Nanobody substitutions against a Spirochaetia DUF721 domain-containing protein

The target, a DUF721 domain-containing protein from Spirochaetia or possibly one domain of it, had this sequence: MKDKKPRLCKEGEPLEGRKVLDFVLRSLDIRTDNPKAAIGFEWQKIIGNRLYPHVKIVEIKGTTLVLRADHPSWAQIALMQQKKILALITKKYPSLGIKSIQMLSS

The binder, a nanobody, started as: EVQLQESGGGLVQAGGSLRLSCAASGSDISSDAIGWYRQAPGKQREVVAVILSSGRAAYVDSVKGRFTISRDNAKNTVYLQMNSLKPEDTAVYYCNVITFFVSPDSEWGKGTLVTVSS

Co-folded model of the target and the binder:
């Protein structure tokens, strides 16, 4: 079987659908109109370049942002910055109502 | 927590039309971007159309001019009108919220099968 990589999309593939999604979302004020898409699209800026390859959003469940790290040490680094991450999310995406982070192992 | 149910698939001859429905329950989707995806046997799931909360839509080149995505926020439902269907459109069709999140397989619905015969 293939490796256990994230299934959202394949990085580096020049897929027609990926270009269409990227173009449409970048050309609108997505934060006010489509906040769930906006936080996912802007995740790299929120979590930082160091953590971005290793810590991904899985879902928003009520007021909880559920994340998954590809290794426990990356999960711990992200949790050490939890207050900073939540403060930024609350400022940029207040309509999402996110109050806490849940970190999934494995 | 939003639940999405796909329906409207079936067997149709090439050149025919089908209208798929993506009915949401548990949460209002009027502020969400929604995508229709399809997965042919042995292939990865791919997006075919997206509709934003504003009603603006985008399509992959292979379906432009043939497929139309629309939303009815009063019914909490998104539609995919598929015209001039071709055998290569044969796939299971899924809808989902566009989030750019890592989604486990269990977060996708059962989909609705579209079979286009020549």
């Amino acid at each position: 079987m293939k490796d256990k990589k994230p299934r959202l999309c394949k990085e580096g593939e020049p897929l027609e659908g990926r270009k269409v999604l990227d173009f449409v979302l970048r050309s609108l004020d997505i934060r006010t109109d489509n906040p769930k898409a906006a936080i996912g699209f802007e995740w790299q800026k929120i979590i930082g370049n160091r953590l971005y390859p290793h810590v991904k959003i899985v879902e928003i469940k009520g007021t909880t942002l559920v994340l998954r790290a590809d290794h426990p040490s990356w999960a711990q680094i992200a949790l050490m910055q939890q207050k900073k991450i939540l403060a930024l999310i609350t400022k940029k995406y207040p309509s999402l109502g996110i109050k806490s982070i849940q970190m999934l192992s494995s | 927590e939003v639940q999405l149910q796909e329906s409207g698939g079936g067997l149709v001859q090439a050149g025919g039309s089908l209208r798929l429905s993506c009915a949401a329950s548990g949460s209002d989707i009027s502020s969400d971007a929604i995508g229709w995806y399809r997965q042919a046997p042995g292939k990865q799931r791919e997006v075919v159309a997206v509709i934003l909360s504003s009603g603006r839509a985008a399509y992959v080149d292979s379906v432009k001019g043939r497929f139309t995505i629309s939303r009815d926020n009063a019914k909490n439902t998104v539609y995919l009108q598929m015209n001039s269907l071709k055998p290569e459109d044969t796939a299971v069709y899924y809808c989902n919220v566009i989030t750019f999140f890592v989604s486990p397989d269990s977060e996708w619905g059962k989909g609705t099968l579209v079979t286009v015969s020549s």

The site included the target's helical residues Leu21, Val24, Lys36 and Phe41, a loop carrying Asp33 and Asn34, and a strand from Lys56 to Ile60. All structures and binding outcomes here were computed, and none was measured. Numbering is sequential along each chain and follows no antibody scheme.

The first candidate changed Ala33 to Leu in the binder's CDR1, and predicted affinity increased. The starting nanobody had no reliable placement, whereas Leu33 now rested against the target's Val24, Asn34 and Ala37, with a backbone hydrogen bond to Asn34. The longer side chain probably reached a surface that alanine could not. This became the working design.

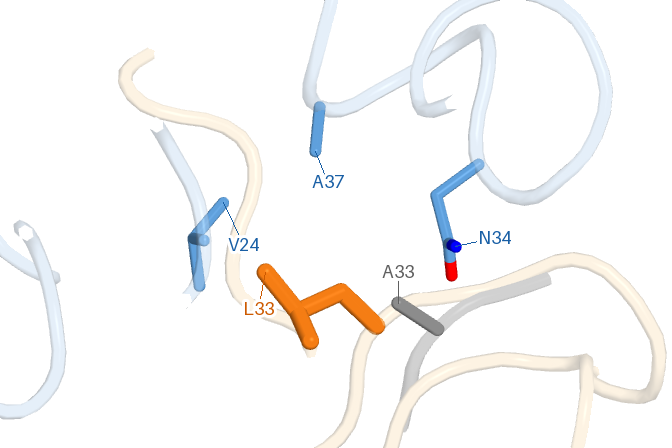
Ala33 to Leu, with the old side chain gray, the new one orange, and target residues Val24, Asn34 and Ala37 blue. Each close-up shows one of several predicted models, with close polar atoms joined by dashes; a bond that most other predictions lack is treated as absent in the text.

Ser53 to Ile and Arg56 to Ser in CDR2, with Phe101 to Glu in CDR3, were predicted to weaken binding greatly. Ser53 had hydrogen-bonded to the target's Asp33 and Asn34, Arg56 had lain against its Phe23, and Phe101 had covered its Lys36, Ile39, Gly40 and Ile57 through Ile60. No dependable complex remained. A carboxylate on that largely nonpolar patch, near target Glu59, was plausibly costly, but the substitutions were not separated.

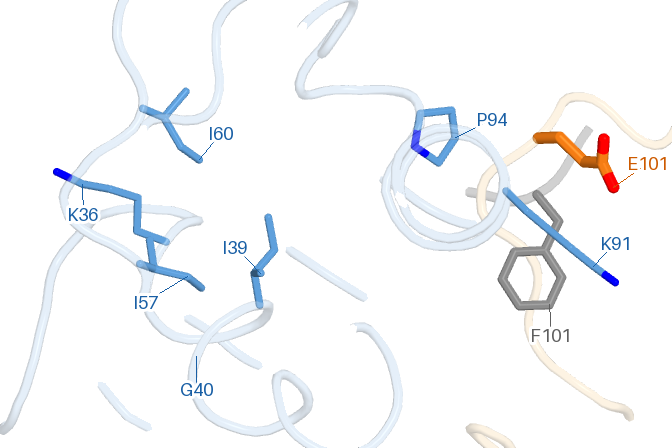
Phe101 to Glu, with target Lys36, Ile39, Ile57 and Ile60.

Changing Phe100 to Gly in CDR3 made predicted binding much weaker. The ring had nestled among the target's Leu21, Ala37, Gly40 and Phe41, and without it the nanobody could not be placed with confidence. Glycine presumably left this hydrophobic surface uncovered and loosened the loop.

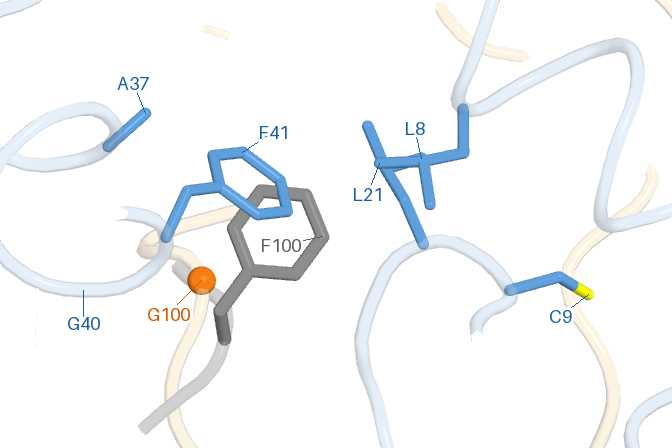
Phe100 to Gly, with target Leu21, Ala37, Gly40 and Phe41.

Phe100 to Leu was disfavored by the calculation, though less severely. Again no clear binding mode emerged. Leucine is hydrophobic but smaller and branched, suggesting that the ring's size or flat shape mattered too.

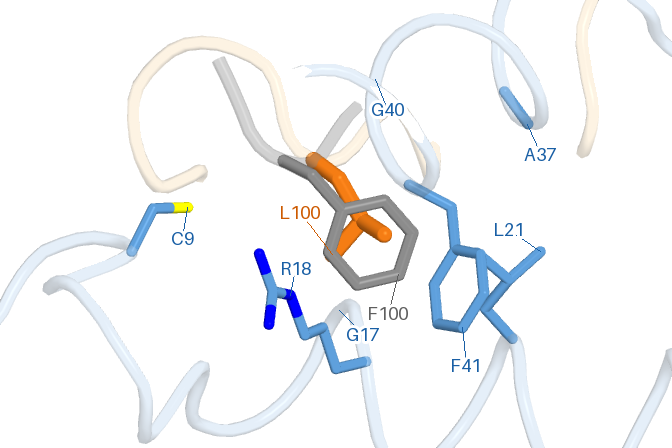
Phe100 to Leu, with target Arg18, Leu21, Ala37 and Phe41.

With Phe100 to Tyr, Ser103 to Thr and Pro104 to Phe, all in CDR3, predicted affinity decreased sharply. Ser103 and Pro104 had only grazed the target, and the new arrangement was uncertain. A hydroxyl in the nonpolar site of Phe100 or the loss of proline's rigidity could have been responsible.

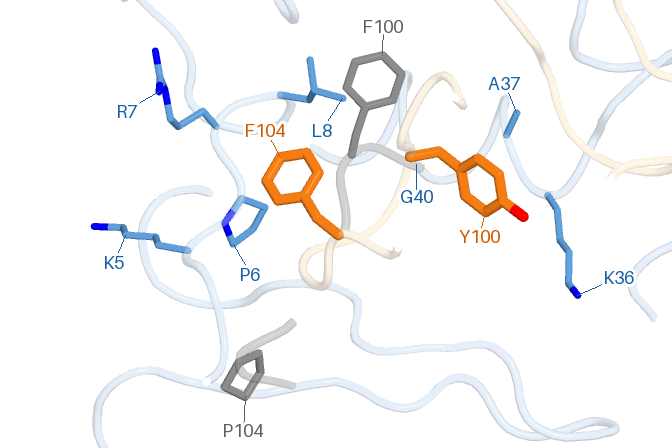
Phe100 to Tyr and Pro104 to Phe, with target Lys5, Leu8, Ala37 and Gly40.

Val102 to Pro in CDR3 was predicted to impair binding. Valine had leaned on the target's Lys56 and shared a main-chain hydrogen bond with its Ile57, while the candidate had no trustworthy placement. Proline lacks an amide hydrogen and restricts the backbone, so it probably paired poorly with the target strand. The working design still carried only Ala33 to Leu.

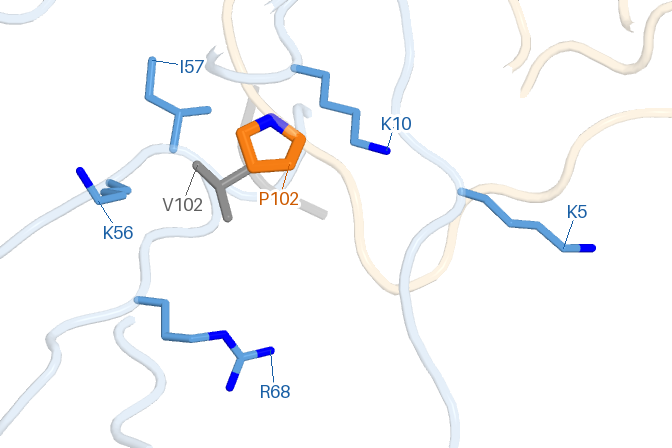
Val102 to Pro, with target Lys56, Ile57 and Arg68.

Leu52 to Thr in CDR2 was predicted to strengthen binding and was kept. Leucine had contacted the target's Phe23 and Asn34, whereas threonine met its Leu28 and hydrogen-bonded to its Asp33. The nanobody shifted, so that Ser31 and Ser54 gained hydrogen bonds to target Asn34 and Asp33, respectively, while Leu33 lost its bond to Asn34. A small hydroxyl-bearing side chain seemed to suit this polar loop.

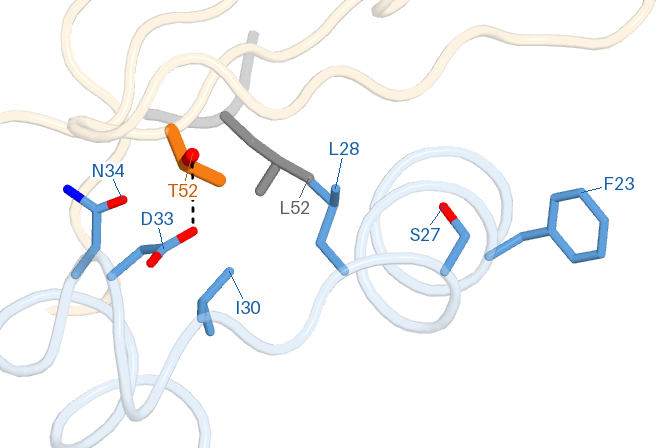
Leu52 to Thr, with target Phe23, Leu28, Asp33 and Asn34.

Nearby, Ser54 to Gly decreased predicted affinity. The hydrogen bond to target Asp33 gave way to a faint contact, suggesting that the serine hydroxyl was useful. Ser54 stayed.

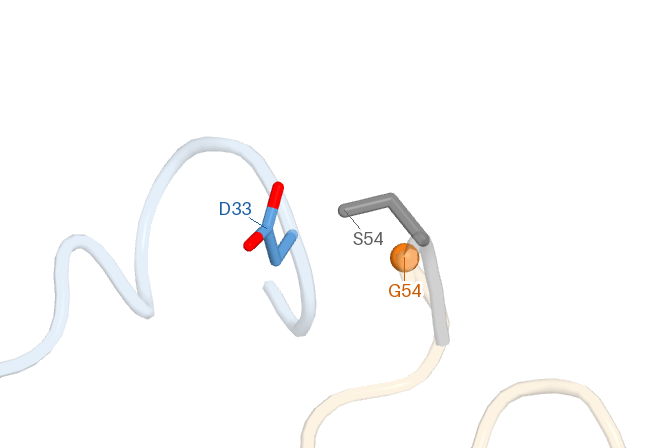
Ser54 to Gly, with target Asp33.

Leu33 to Ala in CDR1, combined with Val102 to Phe and Ser106 to Ala in CDR3, was strongly disfavored by the calculation. Leu33 had been seated against the target's Ile30, Asn34 and Ala37, Val102 had paired with its strand, and Ser106 had merely brushed its Lys4. The complex became ill-defined, as it had been with alanine at the start, although the bulky Phe102 may also have contributed.

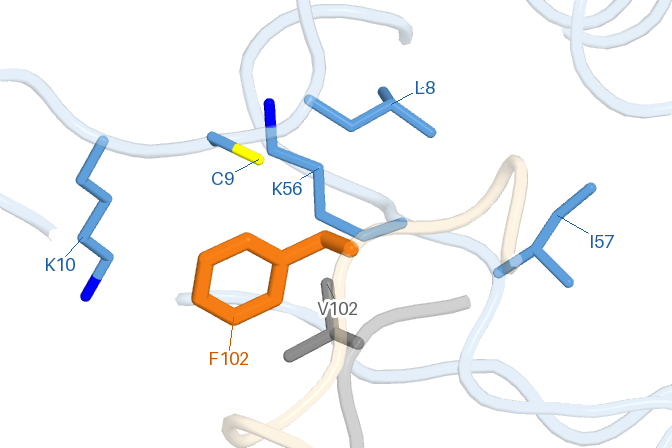
Val102 to Phe, with target Lys10, Lys56 and Ile57.

Predicted binding was stronger with Thr99 to Ser, Val102 to Ile and Ser103 to Val in CDR3. Ile102 kept the main-chain bond to target Ile57 and spread across the target's Lys56, Ile57, Val58 and Arg68. Val103 added packing and a main-chain bond with target Val58, and the binder's Asp105 gained a salt bridge to target Lys36. Position 99 remained marginal. Isoleucine and valine favor extended backbones, which may have helped strand pairing, but no substitution was tested alone. All three entered the working design.

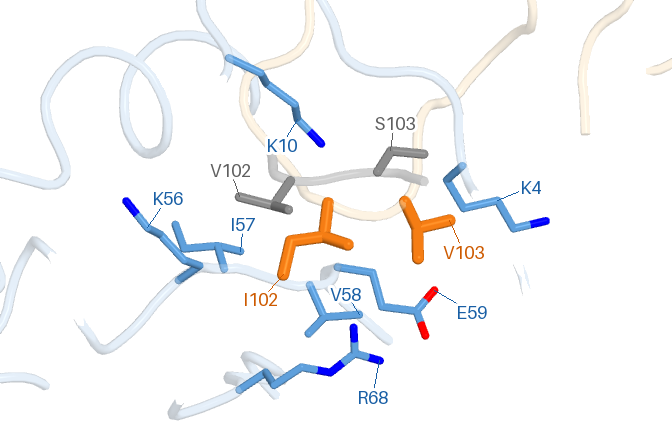
Val102 to Ile and Ser103 to Val, with target Lys56, Ile57, Val58 and Arg68.

Asp32 to Lys in CDR1, with Arg56 to Lys and Tyr59 to Phe in CDR2, was predicted to improve binding, and the set was carried forward. The binder's Lys56 preserved a salt bridge to target Asp33 but lacked arginine's hydrogen bond to target Asp29. Position 59 still only skimmed target Val24, and Lys32 sat near the like charge of target Lys36. These contacts did not explain the gain.

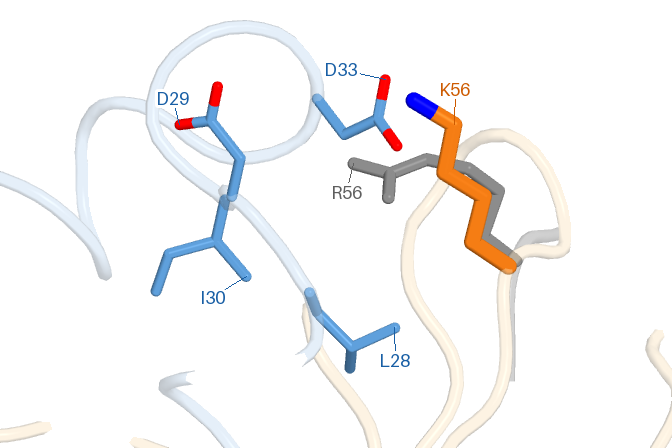
Arg56 to Lys, with target Asp29 and Asp33.

After Ser53 to Gln in CDR2, predicted affinity decreased steeply. Serine's side chain had hydrogen-bonded to the backbone of target Asp33. Glutamine bonded to that loop through its own backbone, but the nanobody moved and its Lys56 lost the salt bridge. The longer side chain probably disturbed a close fit.

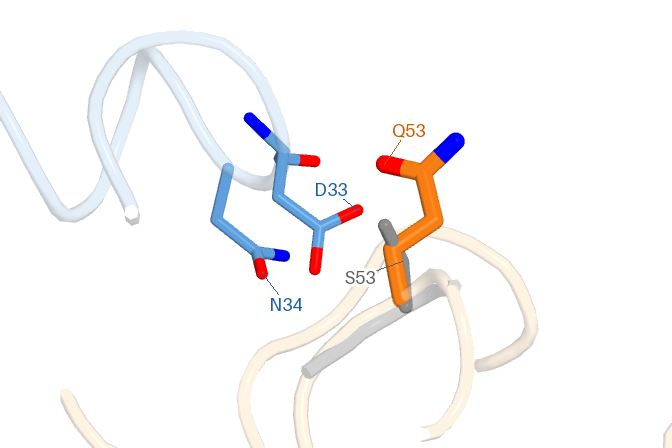
Ser53 to Gln, with target Asp33 and Asn34.

Ser31 to Val in CDR1, plus Val50 to Tyr and Thr52 to His in CDR2, was predicted to impair binding severely. Ser31 had bonded through its backbone to the target's Asn34, Val50 had touched target Val24 and Leu25, and Thr52 had engaged target Leu28 and Asp33. No convincing complex was found, perhaps because the larger rings crowded the interface.

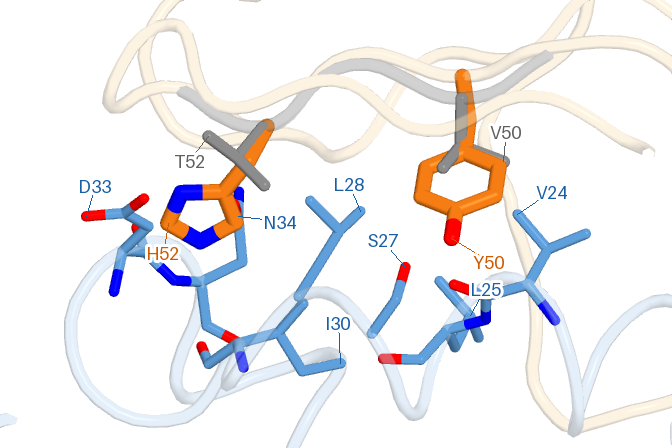
Val50 to Tyr and Thr52 to His, laid onto the earlier design's pose, with target Val24, Leu25, Leu28 and Asp33.

A candidate carrying Ile98 to Ala, Ser99 to Phe and Glu107 to Tyr in CDR3 had far weaker predicted binding. Ile98 had pressed against target Leu21, while the other two made only glancing contacts. Lost packing or added bulk might account for the unresolved placement.

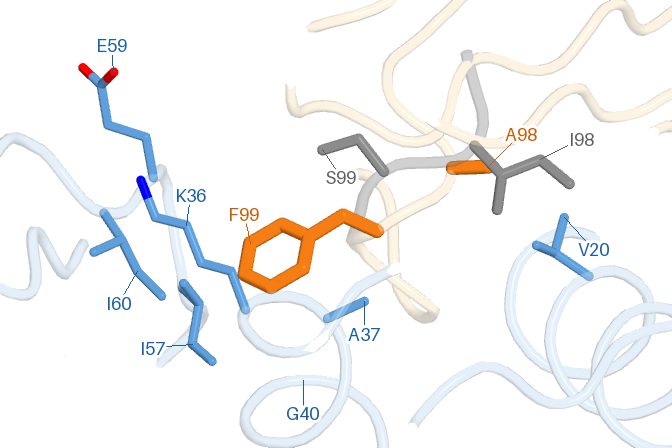
Ser99 to Phe and Ile98 to Ala, with target Val20, Lys36, Ala37 and Ile57.

Phe101 to Arg in CDR3 was heavily disfavored by the calculation. The ring had spanned the target's helix and strand, whereas arginine, in a shifted complex, scarcely reached target Ile57, Val58 and Glu59. Consistent with the earlier glutamate candidate, this patch appeared to prefer a hydrophobic ring to either charge.

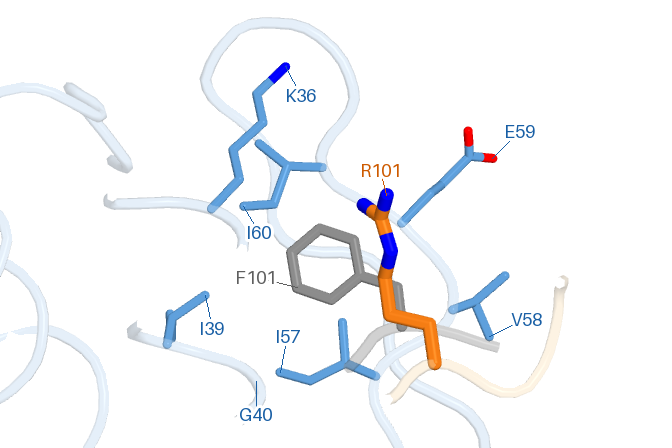
Phe101 to Arg, with target Lys36, Ile39, Ile57 and Glu59.

Asn96 to Phe, at the base of CDR3, was predicted to weaken binding greatly. Asparagine had no persistent target contact, so lost contacts did not explain why the placement became uncertain. The ring may have disturbed the nanobody's own loop structure.

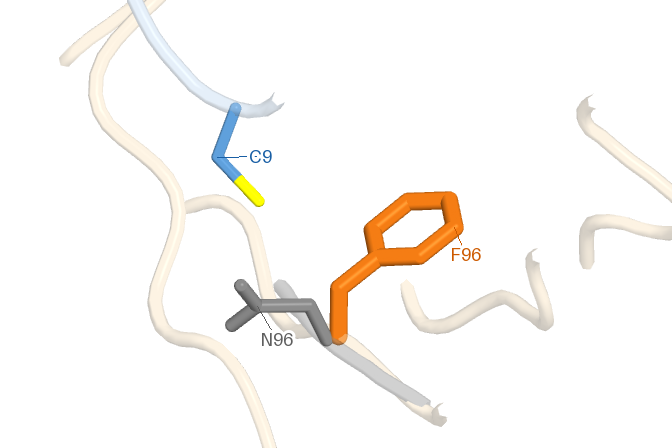
Asn96 to Phe, laid onto the earlier design's pose, with target Cys9.

The best design overall carried Asp32 to Lys, Ala33 to Leu, Leu52 to Thr, Arg56 to Lys, Tyr59 to Phe, Thr99 to Ser, Val102 to Ile and Ser103 to Val. Its predicted binding was far stronger than that of the starting nanobody, and its interface was confidently modelled.

Its sequence was: EVQLQESGGGLVQAGGSLRLSCAASGSDISSKLIGWYRQAPGKQREVVAVITSSGKAAFVDSVKGRFTISRDNAKNTVYLQMNSLKPEDTAVYYCNVISFFIVPDSEWGKGTLVTVSS

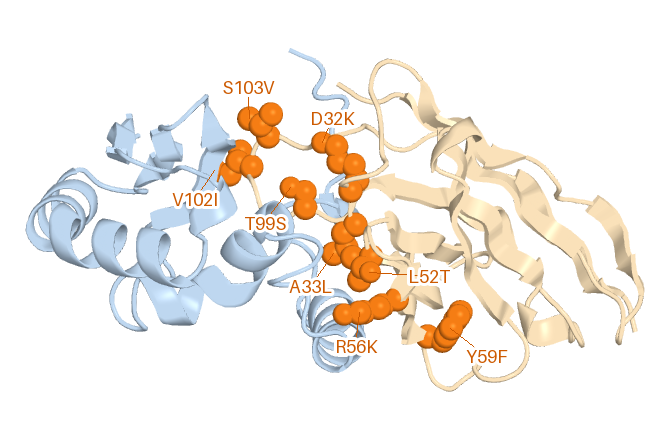
The whole final complex, with the target pale blue, the binder pale orange and side chains that differ from the start as orange spheres.

Against this target, the predictions favored a hydrophobic CDR3, with phenylalanine at binder positions 100 and 101 covering the helices and adjacent strand. Isoleucine at 102 and valine at 103, introduced within one set, paired with that strand through their backbones. Leucine was favored at binder position 33. Around the target's Asp33 and Asn34, the preference was for small hydroxyl-bearing side chains at binder positions 52 to 54, accompanied by a positive charge at 56.

The calculation disfavored smaller side chains at binder position 100, charge at 101, proline at 102, a longer side chain at 53, glycine at 54 and phenylalanine at 96. Bulky rings at 50 and 52 also looked unpromising, although they were tried only in combination.